# Reshaping a nanobody against a tail fiber assembly protein

Our target was a tail fiber assembly protein, or possibly one domain of it, and the site was a largely helical surface of hydrophobic, polar and acidic side chains.

The target sequence: MSSYALIKDKKVINTIVWAGPKDSPMDFGDGITYAEIPDDTGTNPSIGWGYEDSKFIEPPMTEEEIDDLKSQNISNNLSIKSSLIAEATQDVVPWQTKLLLGRKLTAAETEKLNEILDYIDALNIINANTDKSILWPVKP

The starting nanobody: QVQLQESGGGLVQAGGSLRLSCAASGNISSGLVMGWYRQAPGKEREFVAGILLIGTLYADSVKGRFTISRDNAKNTVYLQMNSLKPEDTAVYYCAAVVLRDLELYWGQGTQVTVSS

The two are predicted to dock like this:
């Protein structure tokens, strides 16, 4: 048993599980042909796809599909920004503790603190509410 | 540049409660770290409680009795003091750290007196 597309007017109108023309001959009706759907993971033809020259043709994205992709990209960008800021904020907690308790930082600690604060400032000015690719600052 | 205004001090009987407030204003950068210190007569100023960007800290002497909290929208920190003891009598100072400055900023203090 394999997956087959039923084709009319160069379009997939149905998909079926079928033993094939040799083992289970069938007449699908007027103007309906068939093509085996490959069981590899490269494509997954479904109803609404084109079929021409022995090839399945993926339909263009619908407006809903485009909008969903944009929403996903925005969500990912917002999540990345939030995660990077949270990570950097956690890194400075020991130095916040020292300063709140009235202790001094070493010169090396002060330099690193300022590098991390510069990184956080760079993250904060990035508008992550976008569907575009963002080049994120490199963590110091 | 940073101004700290405490309120809520006063006289209370042992076992009682008080809530201190500290409002921060001025040129406040994101990530303001705040806390409370106290100074009893004849003693050095000692740390009481702090609220960091992530997490809180308490002196051992106040754990379980005092709770620090923050209203980020108002840049205000609160110290809820329960089960007060005469040993808690002190001037309570609000403290804040602006990380870029590497300095503690201080309020003027508020007196808390716990009578036996």

Every structure and binding effect here was computed, and nothing was measured. Numbering runs sequentially along each chain, without an antibody scheme, and residues are the binder's unless assigned to the target.

At the start, CDR2 lay against target T89, Q90, Q96 and T97. V33, Y37, F47, V97 and L104 surrounded target L100, while CDR3 also reached target L117, D118 and D121. A script chose the swaps, and each mutant was compared with the best design so far, the reference.

## L53N and R100K

L53N with R100K was predicted to be deleterious. L53 had rested on target T89 and Q96, and R100 had formed salt bridges with target D118 and D121. Lysine keeps the charge but lacks arginine's broad hydrogen-bonding head. The mutant could not be placed reliably, however, so the cause stayed open.

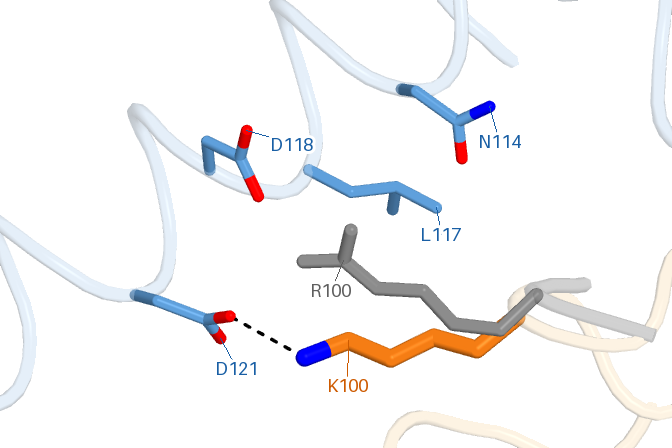
R100K beside target N114, L117, D118 and D121, with the old side chain gray, the new one orange and the target blue. In every panel, a dashed line is a polar contact in that particular model; the text follows the consensus of the predictions, so the two can differ.

## L52H and L102I

Predicted affinity was lower with L52H and L102I. In CDR2, H52 kept target Q96 and added target V93; in CDR3, I102 added target L105 to its old partners. These gains did not explain the decline.

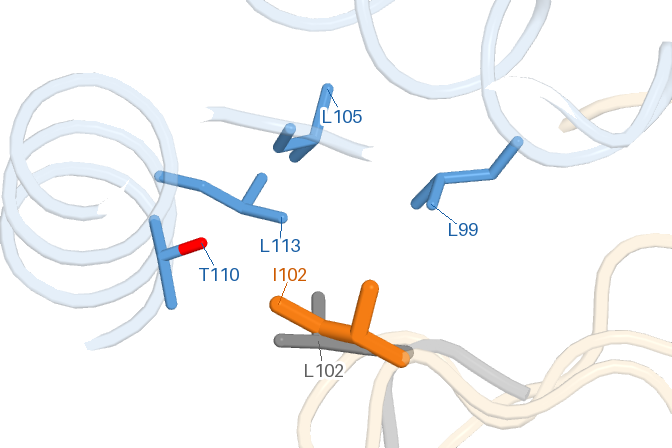
L102I with target L99, L105, T110 and L113.

## L53S, V97L and L99H

Together, L53S, V97L and L99H were predicted to be neutral, and the reference stood. S53 traded packing for a side-chain hydrogen bond to target Q96, and L97 let go of target L100. H99 hydrogen-bonded to target D121, while R100 lost that aspartate and target L117. Gains and losses may have cancelled.

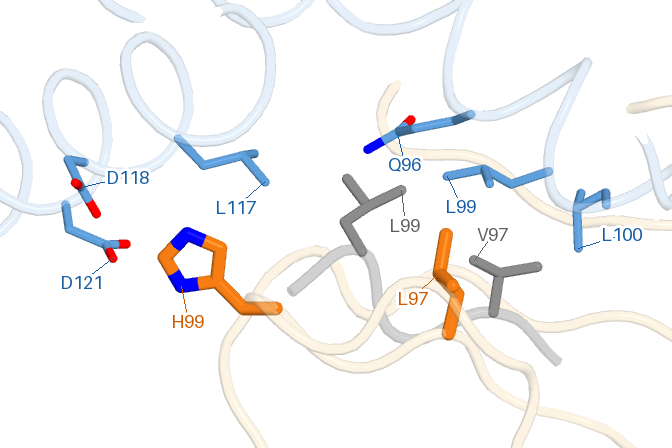
L99H and V97L near target Q96, L99, L100, L117 and D121.

## G35K, L53F and I54V

The mutant carrying G35K, L53F and I54V came out behind in the prediction. F53 gained target V92 and L117, while V54 drew back from target T89 and Q90. In CDR1, K35 hydrogen-bonded to the backbone of target L99 and L100, but Y37 lost its bond there and V97 and F47 lost some packing. The long lysine perhaps crowded a space that glycine had left open.

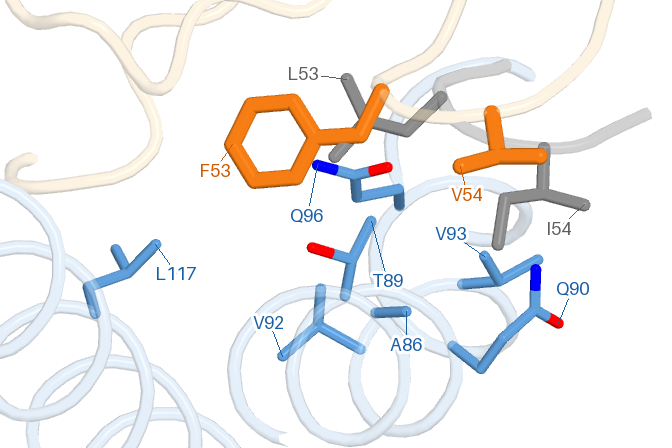
L53F and I54V near target T89, Q90, V92, Q96 and L117.

## L52A, L99F and L104I

L52A, L99F and L104I were predicted to diminish binding sharply. The original leucines had covered target Q96, L117 and L100 between them. No dependable arrangement emerged for the mutant, so contacts could not tell us which swap mattered.

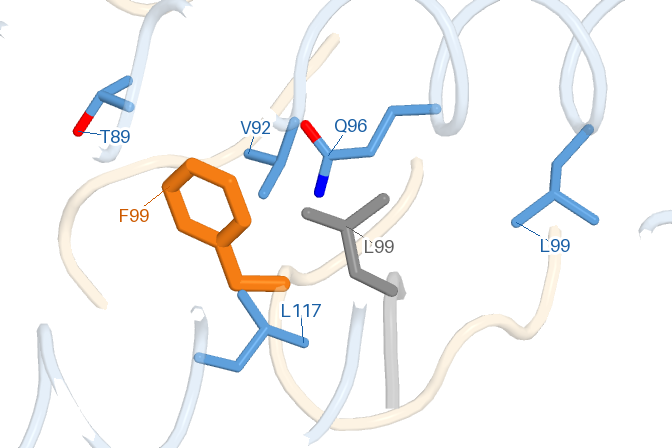
Binder L99F near target V92, Q96, L99 and L117.

## G35I, G50F and R100N

With G35I, G50F and R100N, the nanobody was expected to be a much weaker binder. Its placement was uncertain, but the glycines had sat at the edge of target L100, where bulk might not fit, and asparagine could not supply R100's charge.

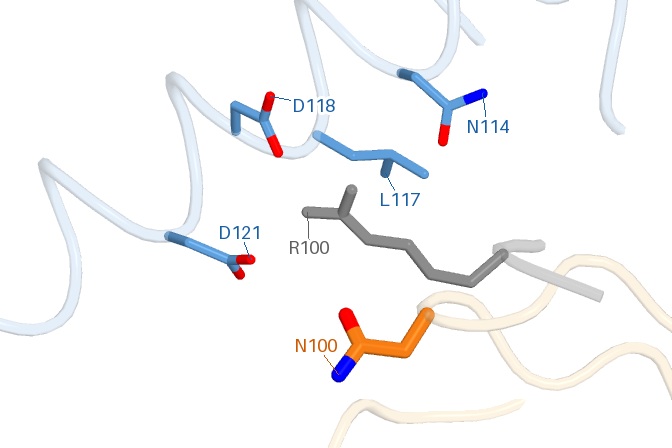
R100N, overlaid on the earlier design's pose, with target N114, L117, D118 and D121.

## L53F and I54V

L53F and I54V were predicted to boost binding, and this mutant became the reference. F53 retained target T89 and the backbone hydrogen bond to target Q96, and its ring extended to target V92, a plausible hydrophobic partner. The shorter V54 only grazed the helix.

Recall that the same pair fell behind when G35K came along. That comparison put the earlier loss on the lysine.

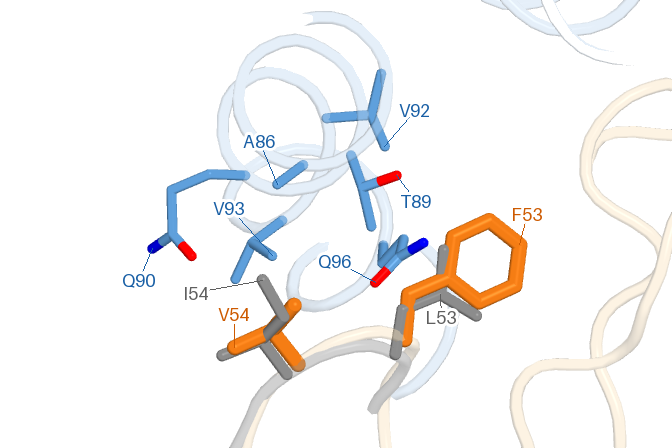
L53F and I54V with target T89, Q90, V92, V93 and Q96.

## V97M, L99F and R100Y

Predicted affinity was far lower after V97M, L99F and R100Y. Y100 hydrogen-bonded to target D118 and D121, but the salt bridges were gone. F99 lost target Q96, and both M97 and L104 came off target L100. Lost charge pairing and poorer packing could each have contributed.

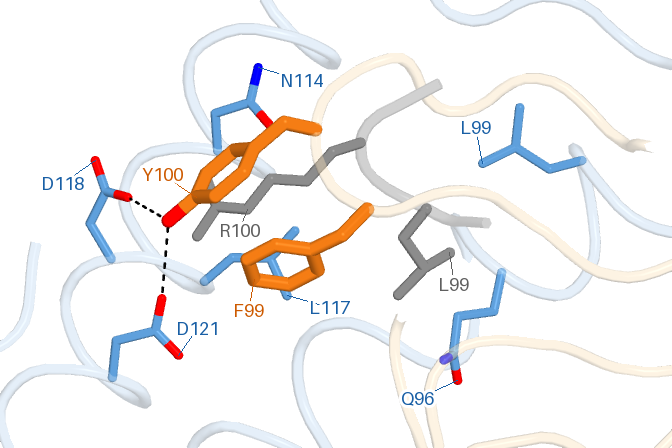
R100Y and L99F near target Q96, N114, L117, D118 and D121.

## V33L, L52M and V54I

V33L, L52M and V54I gave what was expected to be a weaker binder. Each larger or longer side chain touched more, with M52 spreading to target V93, T97 and L100. Yet F47 and V97 lost their hold on target L100, suggesting that the newcomers displaced useful neighbors.

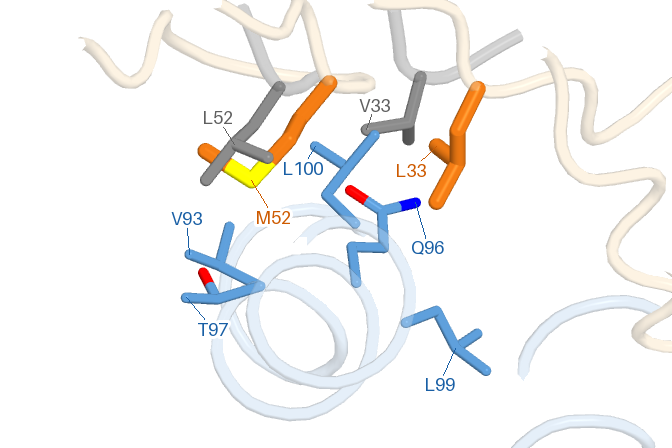
L52M and V33L with target V93, Q96, T97, L99 and L100.

## I28L and L32F

The CDR1 swaps I28L and L32F left predicted affinity about the same and were not kept. Neither position engaged the target consistently, before or after, which fitted the result.

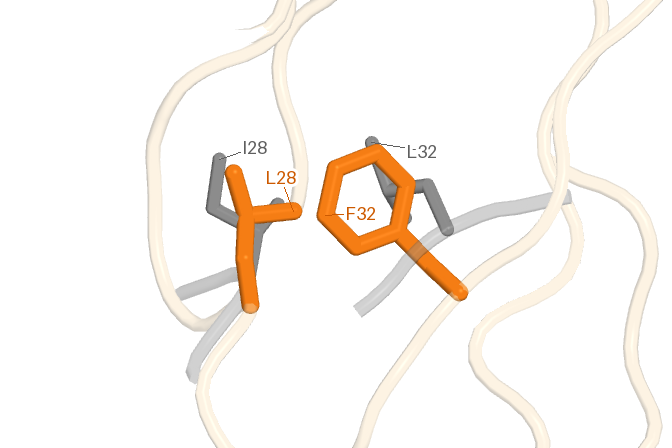
I28L and L32F, with no target residue near enough to draw.

## L102F and L104P

L102F with L104P was predicted to be strongly deleterious. F102 left target L99 and picked up target L105, L113 and N114. Meanwhile, P104 and V97 no longer held target L100. Proline restricts the backbone and may have distorted CDR3, although its effect was not isolated.

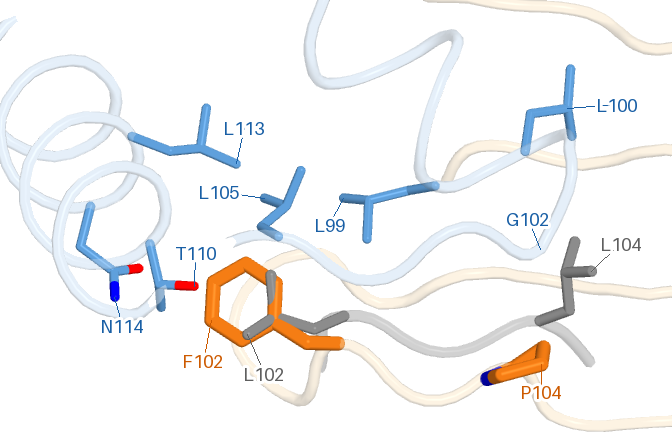
L102F and L104P near target L99, L100, L105, T110, L113 and N114.

## V33L, F53Y and L102N

In the prediction, V33L, F53Y and L102N came out behind. L33 kept the same partners, but Y53 lost target V92 and the backbone bond to target Q96. N102 exchanged packing on target L99 and T110 for a backbone bond to target K104, and L104 slipped off target L100. Added polarity perhaps suited these spots poorly.

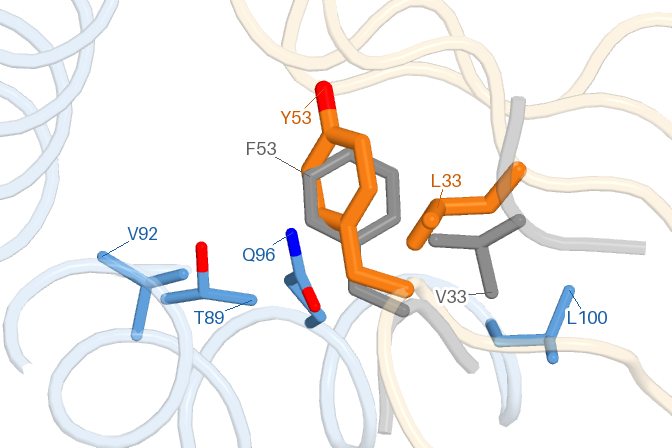
F53Y and V33L with target T89, V92, Q96 and L100.

## F53I and R100Q

F53I and R100Q were predicted to diminish binding greatly. The swaps removed the ring beside target V92 and the charge facing target D118 and D121. Either loss might have mattered, but there was no trustworthy model of the complex to check.

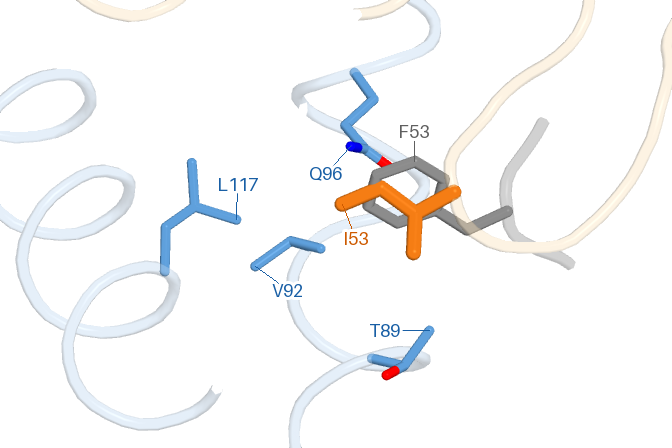
F53I with target T89, V92, Q96 and L117.

## V33L, G50K and L99Y

V33L, G50K and L99Y brought a much lower predicted affinity. All enlarged side chains that had been near target L100 or Q96. Crowding was one possible reading, though the mutant's position was too uncertain to assign contacts.

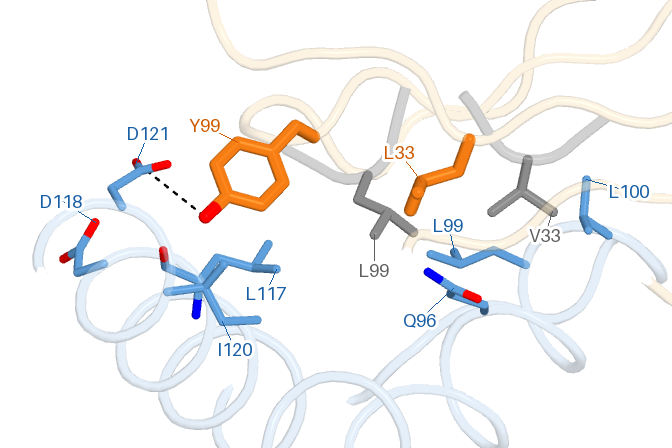
L99Y and V33L near target Q96, L99, L100, L117 and D121.

## S30R, V33A and F53W

The mutant with S30R, V33A and F53W was expected to be a stronger binder and became the reference. W53 preserved the phenylalanine's contacts and also reached target L117. A33 kept target Q96 but released target L100, R30 just brushed target I120, and binder L99 gained target L113. The broad indole plausibly filled the space between the helices better, but the swaps shared the credit.

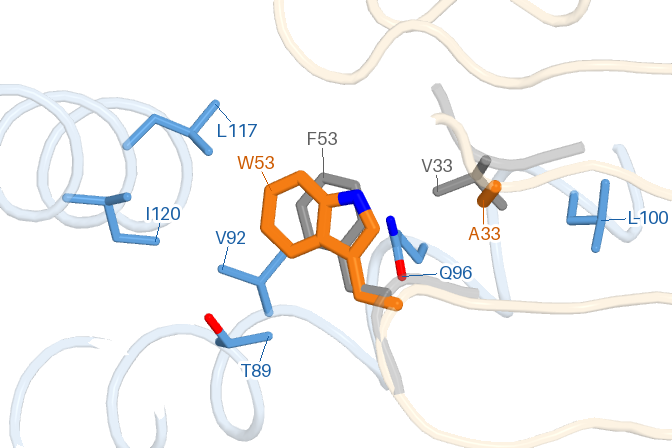
F53W and V33A with target T89, V92, Q96, L100, L117 and I120.

## L32F, W53F and V97I

L32F, W53F and V97I came out far behind in the prediction. F53 fell short of target L117, and F32 merely skimmed target Q96. I97 kept valine's partners, yet L104 lost target L100 and L52 lost target T97.

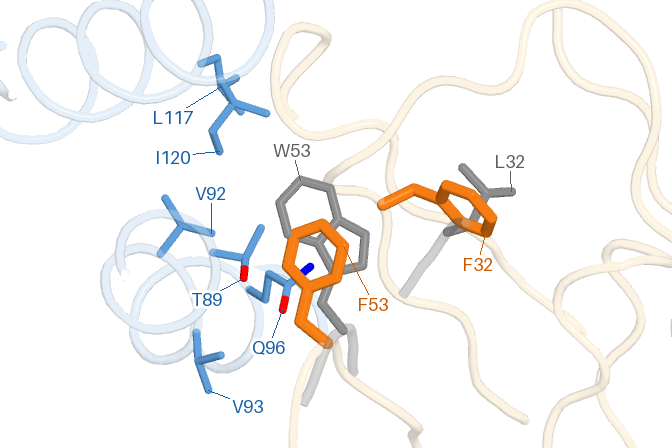
W53F and L32F near target T89, V92, Q96 and L117.

## L32F and W53F

On their own, L32F and W53F were predicted to be deleterious. F32 made a backbone hydrogen bond to target Q96, but F53 lost target V92 and L117, and V54 lost target V93. Since L32F had earlier been part of a neutral mutant, the smaller ring at 53 was the likelier cause. The steeper fall with V97I suggested that isoleucine carried its own cost.

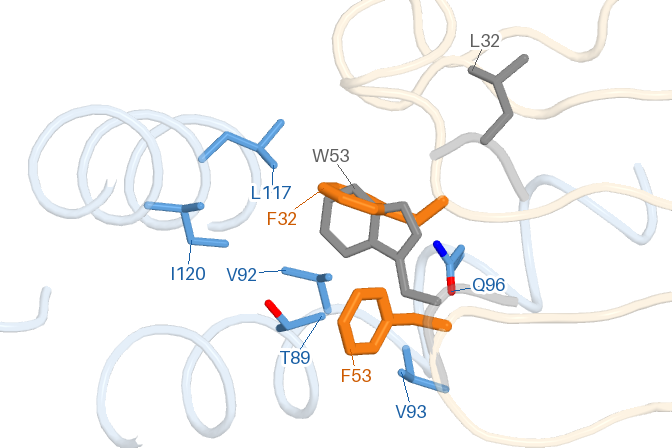
W53F and L32F with target T89, V92, V93, Q96, L117 and I120.

## What the predictions favored

The best design carried S30R, V33A, L53W and I54V relative to the start. It came out far ahead of that design in the prediction, with moderate confidence in the modelled interface.

Its sequence: QVQLQESGGGLVQAGGSLRLSCAASGNISRGLAMGWYRQAPGKEREFVAGILWVGTLYADSVKGRFTISRDNAKNTVYLQMNSLKPEDTAVYYCAAVVLRDLELYWGQGTQVTVSS

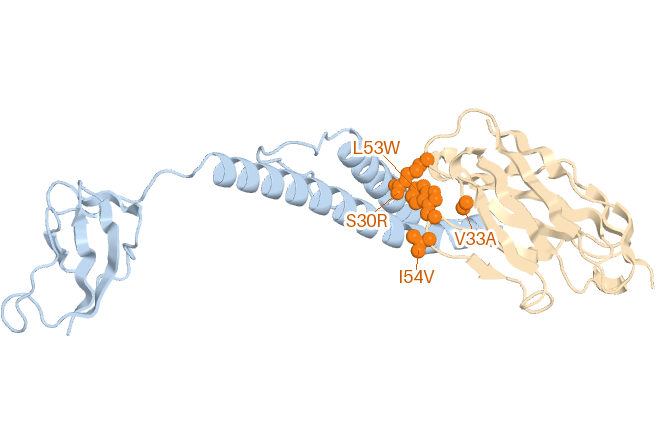
The final complex, with the target pale blue, the binder pale orange and side chains that differ from the start as orange spheres.

So what did this target want? The predictions favored a large hydrophobic ring at binder position 53, with tryptophan spanning target T89, V92, Q96 and L117 while its backbone bonded to that glutamine. They also favored arginine at 100, facing target D118 and D121. Every mutant replacing it fell behind, though always with other swaps present.

Around target L99, L100 and L101, they favored keeping Y37, F47, V97 and L104, supported by binder leucines at 52, 99 and 102. Smaller residues at 33 and 54 accompanied the gains.

The clearest swaps to avoid were G35K and V97I. Less directly, the predictions argued against bulk at 50, phenylalanine or tyrosine at 99, and proline at 104. New contacts tended to pay off only when the established ones largely survived.